Scientist: The target is an ester cyclase from Actinomycetes: MRRYTRPAAVVTALGALSLAAFGTGAAAGTADRTTGSDSPSRVTAESVSWNHGTAQVNKRIMERYTSEYLPGRDPALASKFVSPDIVVHSGGQTWQGRDTYLGIVAANLKAFPDLKWTVQDMRAEGDTVAVRYTMTGTHEGPFAGVEATGKAIRSESMAFYRLSHGKIVEERAQLDMLGILRQMGAVPTA

The starting minibinder is: MKKKMTDEAFKKAVERLERKKQEMDAILEALADSDGKNFKKYIKLIESYAESSEAFMRIFQRYMQS

Predicted starting complex, target first:
Amino acid sequence: MRRYTRPAAVVTALGALSLAAFGTGAAAGTADRTTGSDSPSRVTAESVSWNHGTAQVNKRIMERYTSEYLPGRDPALASKFVSPDIVVHSGGQTWQGRDTYLGIVAANLKAFPDLKWTVQDMRAEGDTVAVRYTMTGTHEGPFAGVEATGKAIRSESMAFYRLSHGKIVEERAQLDMLGILRQMGAVPTA
Amino acid sequence: MKKKMTDEAFKKAVERLERKKQEMDAILEALADSDGKNFKKYIKLIESYAESSEAFMRIFQRYMQS
Repeated sequence: MRRYTRPAAVVTALGALSLAAFGTGAAAGTADRTTGSDSPSRVTAESVSWNHGTAQVNKRIMERYTSEYLPGRDPALASKFVSPDIVVHSGGQTWQGRDTYLGIVAANLKAFPDLKWTVQDMRAEGDTVAVRYTMTGTHEGPFAGVEATGKAIRSESMAFYRLSHGKIVEERAQLDMLGILRQMGAVPTA
Repeated sequence: MKKKMTDEAFKKAVERLERKKQEMDAILEALADSDGKNFKKYIKLIESYAESSEAFMRIFQRYMQS
């Protein structure tokens, strides 16, 4: 029986839906909390966005995020949708800042260069939008401590996005990690 | 010297996460059936699953090292 000796460094991204899936929760040094800017442009932002249309506006923003940004994940488009002060929660861990968010997106694309998020449902309530995705990709780089297997991955996922002033300020994401690991052959089939 | 993880302990961890996955699948189904109300309830369930998933990933990484 071969027991496999395992990857030396374990540093891999986890939650592809969260787009913040380092899996290890390695906060990027001291950049996490001190990125707070002083005053936002309240003159334009704080308006009476409390009317009955707030959820509909936020849903439309997320429809554009999923159609314009997610397919190509062009870093130049991230500032259109993602707050510089974004907080991402995934796998019980928390990451802060848009640069950290972009680093996670890049790591996920190394693991799954053809990573694709297909929107299956989207609901909005107040300042929050929930999105259900089907995630697909081919395992071509390290992920969760598992070296590339070449296997196709398909998983159902969801995320909740909180928006403020037209940008994502918070994301909570969940991914079926066990199902993904089984598809990679890293855990026994049930 | 690292702590070793037995096959039995790993199998139990898999079983626990599978049960939590069934709860997550119910969340996904309920979201498809709702008009967006009850987000607080769904967020709490997602957070509970996140905790279980994180615990499992630590166990998995330890198992891969042993």

Colleague: Every structure and binding outcome here is a computed prediction, not a measurement.

Scientist: Binder F56, in helix 2, rests against target L178. How does F56M stack up against the starting design?

Colleague: Far behind in predicted binding, with no reliable pose. The aromatic ring may matter there. The start remains the parent for further edits.

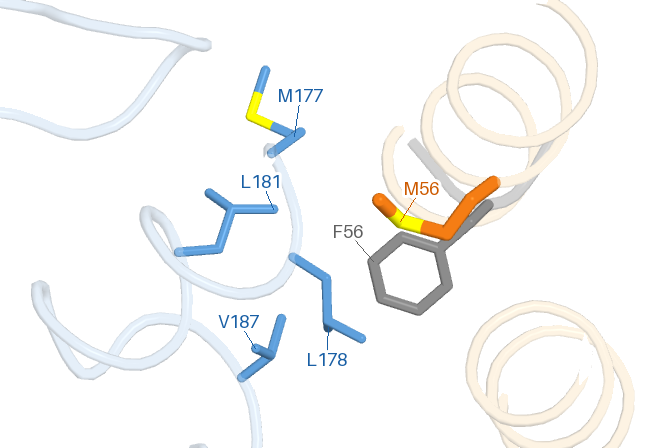
F56M near target L178 and L181, with the old side chain gray, the new one orange and target residues blue. In every panel, a dashed line is a polar contact in that particular model; the text follows the consensus of the predictions, so the two can differ.

Scientist: Binder loop residue F39 lies against target R123 to E125, T128 to A130, and F160. Binder Y49 meets target Q174, and A50 grazes target G91, G92 and Q174. Does F39Y/Y49S/A50T improve predicted affinity?

Colleague: No, it drops sharply. No dependable pose emerges, so the cause is unclear.

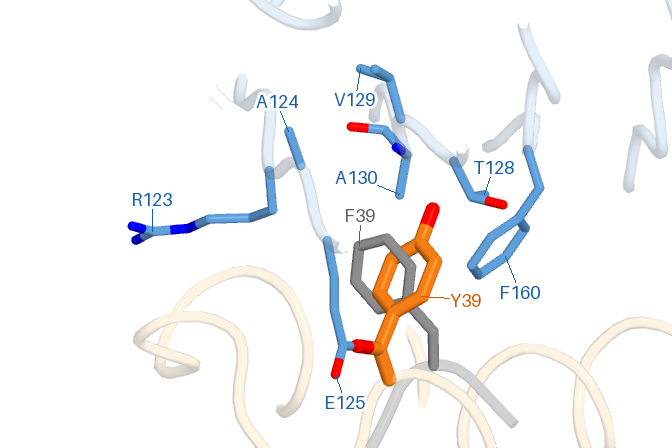
F39Y near target R123, E125 and F160.

Scientist: Binder E54 sits against target G91. Is E54S predicted to bind worse than the parent?

Colleague: No, they're comparable, so the parent stays. Serine only brushes target G91 and G92, suggesting that glutamate's contact contributes little.

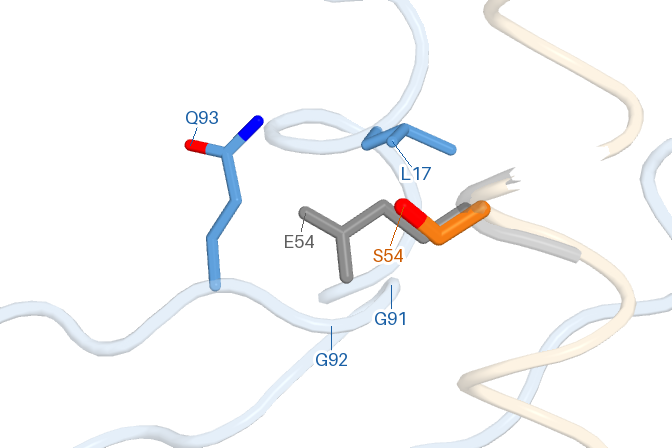
E54S near target G91, G92 and Q93.

Scientist: Binder S53, in helix 2, hardly reaches target L175 and M177. Would you keep S53V or drop it?

Colleague: Keep it; predicted binding improves, making this the parent. Valine settles against target M177, and binder I43 gains contact with target R172. A nonpolar side chain probably suits the methionine better than a hydroxyl does.

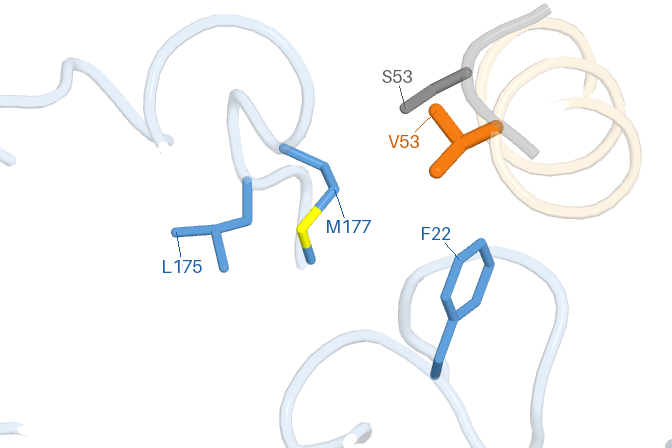
S53V near target L175 and M177.

Scientist: Binder F39 covers the target patch around A130 and F160, with a backbone hydrogen bond to target E125. With F39N, would modelled binding suffer?

Colleague: Yes, badly. Asparagine retains only target F160, and the binder shifts. A small polar amide probably covers this patch less well than a ring.

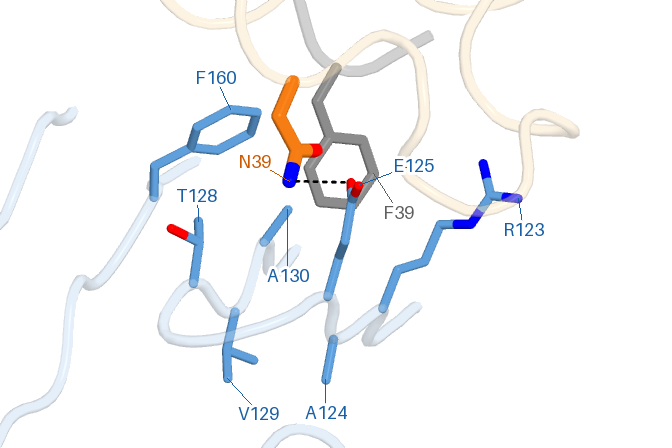
F39N near target E125, A130 and F160.

Scientist: Binder D7 has no stable contact, while Y49 meets target Q174 and M57 meets target M177. How does D7Q/Y49Q/M57V compare with the parent?

Colleague: Far behind in predicted binding. Binder Q7 and V57 make no lasting contact, Q49 only skims target Q174, and V53 loses target M177. Lost packing along helix 2 is plausible, though no edit is isolated.

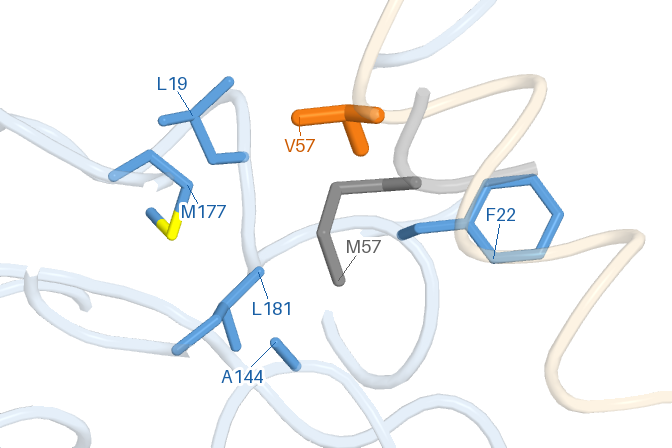
M57V near target M177 and L181.

Scientist: Binder F39 occupies its patch, and E54 now touches target G92 and hydrogen-bonds to target Q93. Does F39N/E54K improve predicted affinity?

Colleague: No, it holds steady, and the parent stays. This time binder N39 keeps the backbone bond to target E125 and touches target T128 and F160, while K54 meets target G92. Asparagine seems tolerable when the loop stays seated, but the contacts don't explain how lysine would help.

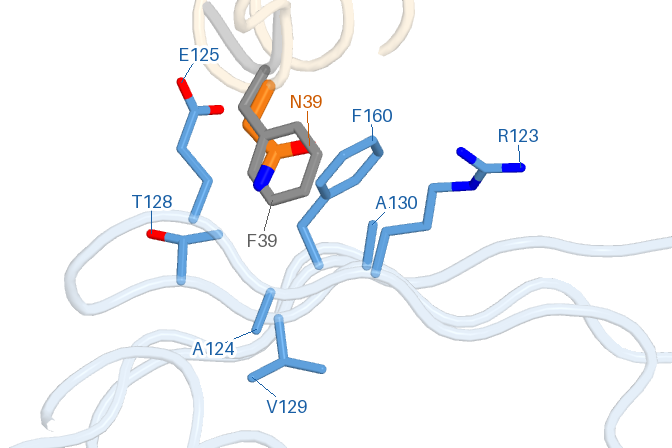
F39N near target E125, T128 and F160.

Scientist: Binder E54 contacts target G92 and Q93, and F56 contacts target L178. Is E54A/F56Y predicted to bind worse?

Colleague: Yes, far worse, with no trustworthy pose. Since other edits at binder position 54 are tolerated, I suspect tyrosine's hydroxyl suits the nonpolar surface poorly, but this pair can't establish that.

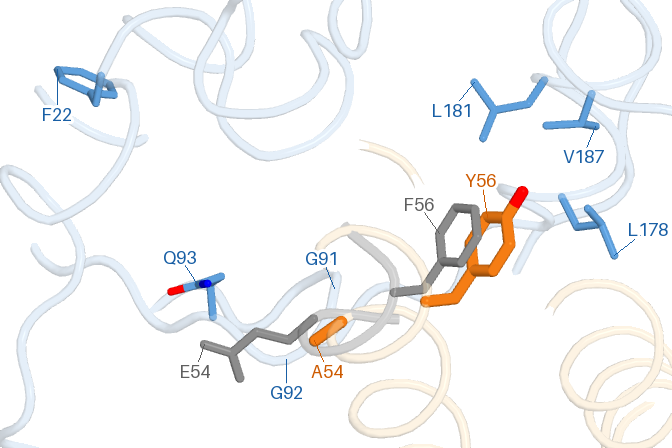
E54A/F56Y near target G92, Q93 and L178.

Scientist: Binder E47, in helix 2, forms a salt bridge with target R172. Keep E47W or drop it?

Colleague: Drop it; predicted binding suffers greatly. Tryptophan lies against target H89 and R172, while binder F39 loses target V129 and F160. Bulk apparently cannot replace the charge pair and may unsettle the loop.

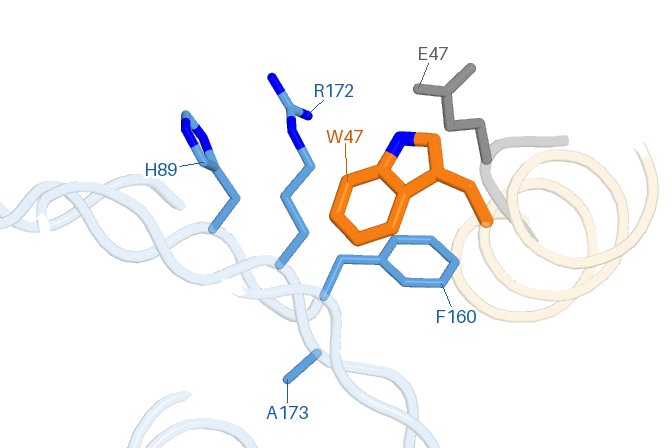
E47W near target H89 and R172.

Scientist: Binder F39 spans the target patch around A130, whereas E51 has no regular partner. Would predicted binding suffer with F39L/E51Q?

Colleague: No, it improves, and this becomes the parent. Binder L39 fits against target A124, E125, T128 and A130, keeping the backbone bond, while Q51 stays free. Leucine may fit more comfortably, although removing the charge at binder position 51 could also contribute.

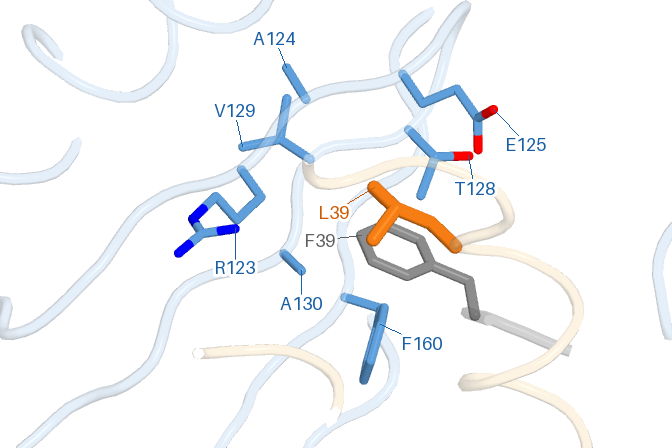
F39L near target A124, E125, T128 and A130.

Scientist: With binder L39 on those target residues, how does L39N stack up?

Colleague: Far behind the parent in predicted binding. Asparagine hydrogen-bonds to target R123 and the backbone of target A124, but the pose moves, and binder N38 loses its bond to target E125. The new polar contacts apparently don't repay the lost nonpolar cover.

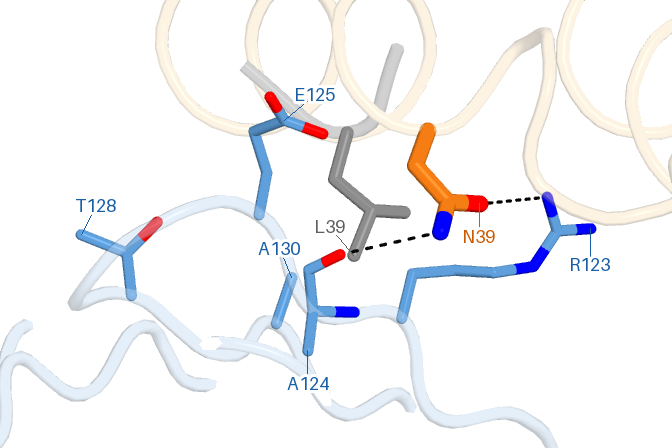
L39N near target R123, A124 and E125.

Scientist: In binder helix 1, F10 touches target P188, while L31 meets target M158 and F160 and makes a backbone bond to target R123. Binder L39 holds its patch. Does F10L/L31V/L39A improve predicted affinity?

Colleague: No, it falls steeply. Binder L10 still reaches target P188, but V31 loses steady contact, A39 only grazes target E125, and the pose changes. Shortening both side chains probably leaves the target's strands poorly covered.

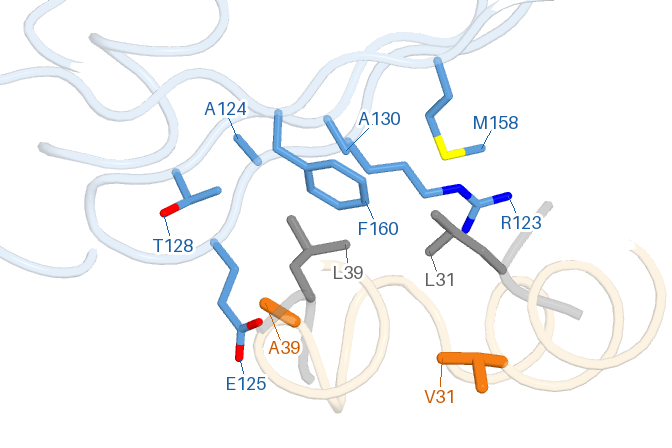
L31V/L39A near target E125, M158 and F160.

Scientist: Binder V14 touches target L178 and V187, binder L17 also meets target L178, and binder K40 pairs with target D127. Is V14K/L17Y/K40R predicted to bind worse?

Colleague: Yes, worse. Binder K14 hydrogen-bonds to the target backbone at P188, and Y17 to target D176 and the backbone at M177 and L178, but R40 loses the salt bridge. That loss, or the cost of burying polar groups, may outweigh the new bonds.

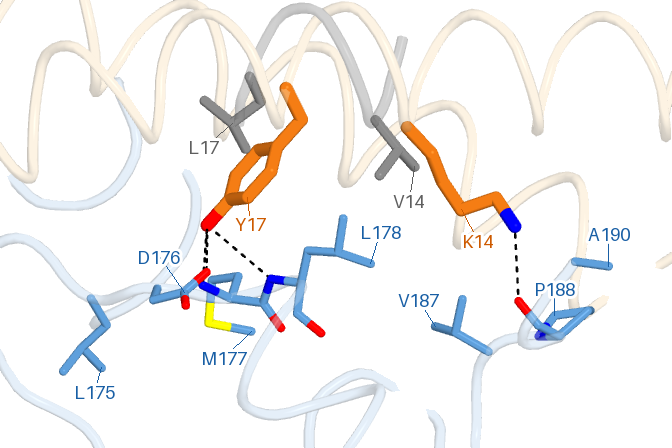
V14K/L17Y near target D176, L178 and P188.

Scientist: Binder V14 sits against target L178 and V187, while binder N38 and Q61 make hydrogen bonds involving backbone with target E125 and A144, respectively. Would you keep V14F/N38K/Q61N?

Colleague: Drop it; modelled binding suffers heavily. Binder F14 adds contact with target R182 and K38 preserves its bond, but the shorter N61 loses the bond to target A144. That loss or crowding by the ring could be responsible.

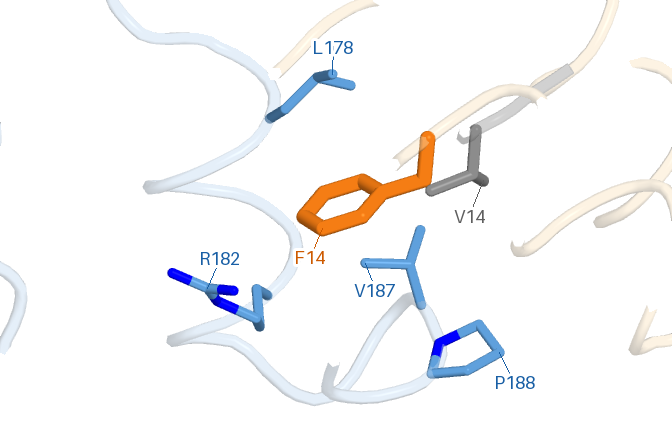
V14F near target L178, R182 and V187.

Scientist: Binder E54 rests on target G92. With E54K alone, would predicted binding suffer?

Colleague: No, it holds steady, and the parent stays. Lysine touches the same glycine, so charge seems to matter little here in this parent.

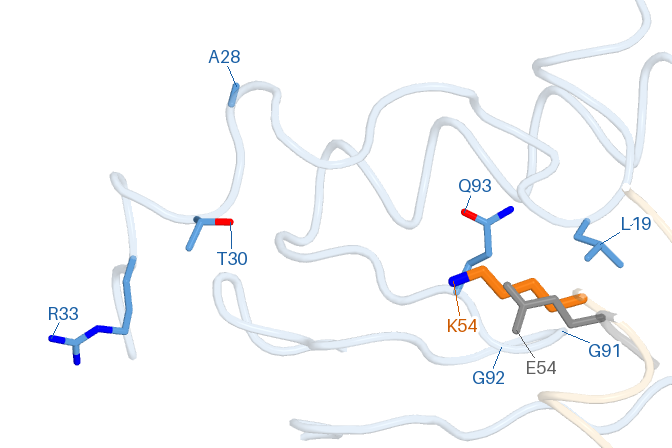
E54K near target G91, G92 and Q93.

Scientist: Binder N38 and L39 both make backbone bonds to target E125, with L39 covering its patch. Binder A50 brushes target G91, G92 and Q174. How does N38P/L39N/A50G compare with the parent?

Colleague: Ahead in predicted binding, so it is carried forward. The pose shifts, and binder P38 takes over target R123, A124, E125, T128, A130 and F160, leaving N39 almost out of contact. Binder G50 forms a backbone-to-backbone hydrogen bond with target G92, and binder M24 and I27 reach target M158. Proline's ring probably supplies the cover that leucine gave, while glycine may allow a closer approach, but their contributions can't be separated.

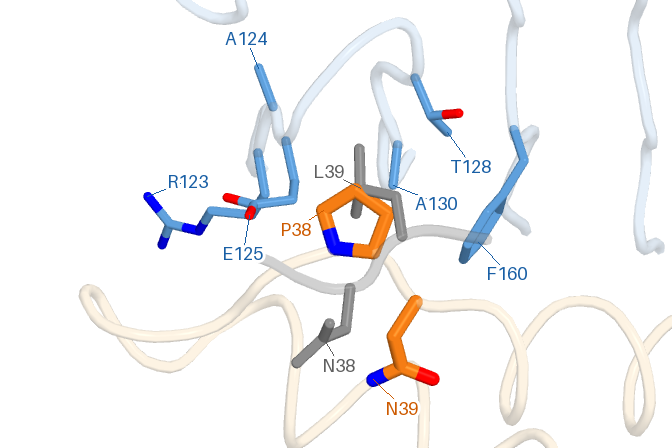
N38P/L39N near target R123, E125 and F160, with the old binder laid onto the new pose.

Scientist: Which design is best overall?

Colleague: That one, predicted to bind far better than the start. It carries N38P/F39N/A50G/E51Q/S53V: MKKKMTDEAFKKAVERLERKKQEMDAILEALADSDGKPNKKYIKLIESYGQSVEAFMRIFQRYMQS

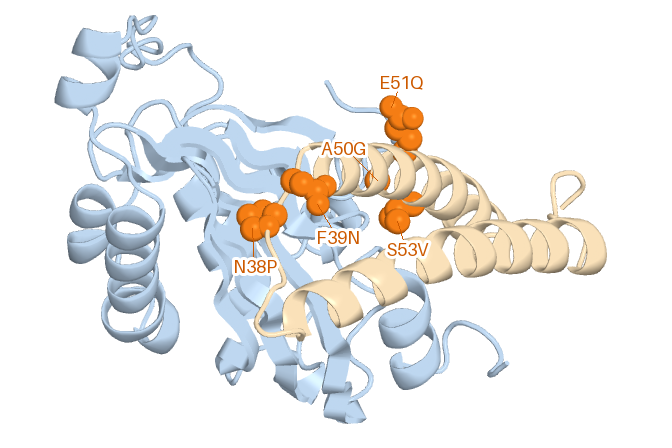
The whole final complex, with the target pale blue, the binder pale orange and side chains that differ from the start as orange spheres.

Scientist: What does this target want from a binder?

Colleague: The predictions favor nonpolar cover in two regions. On the target's strands around A130, M158 and F160, binder M24, I27, L28, L31, Y42, I43 and I46 supply it, alongside a loop anchor: leucine at 39, or proline at 38 in the design with G50. Around target M177, L178, L181 and V187, they favor valine at binder position 53 and phenylalanine at 56, with binder F10, V14, M57 and F60 completing the surface.

The favored design also keeps binder E47 and E18 acidic, opposite target R172 and R182, and has binder G50 and Q61 bonding to the target backbone. Binder position 54 is more permissive, accepting serine or lysine.

The predictions argue against replacing binder F56, trading E47's charge for bulk, or shrinking the nonpolar anchors without something taking their place. Extra hydrogen bonds alone don't reliably improve predicted binding.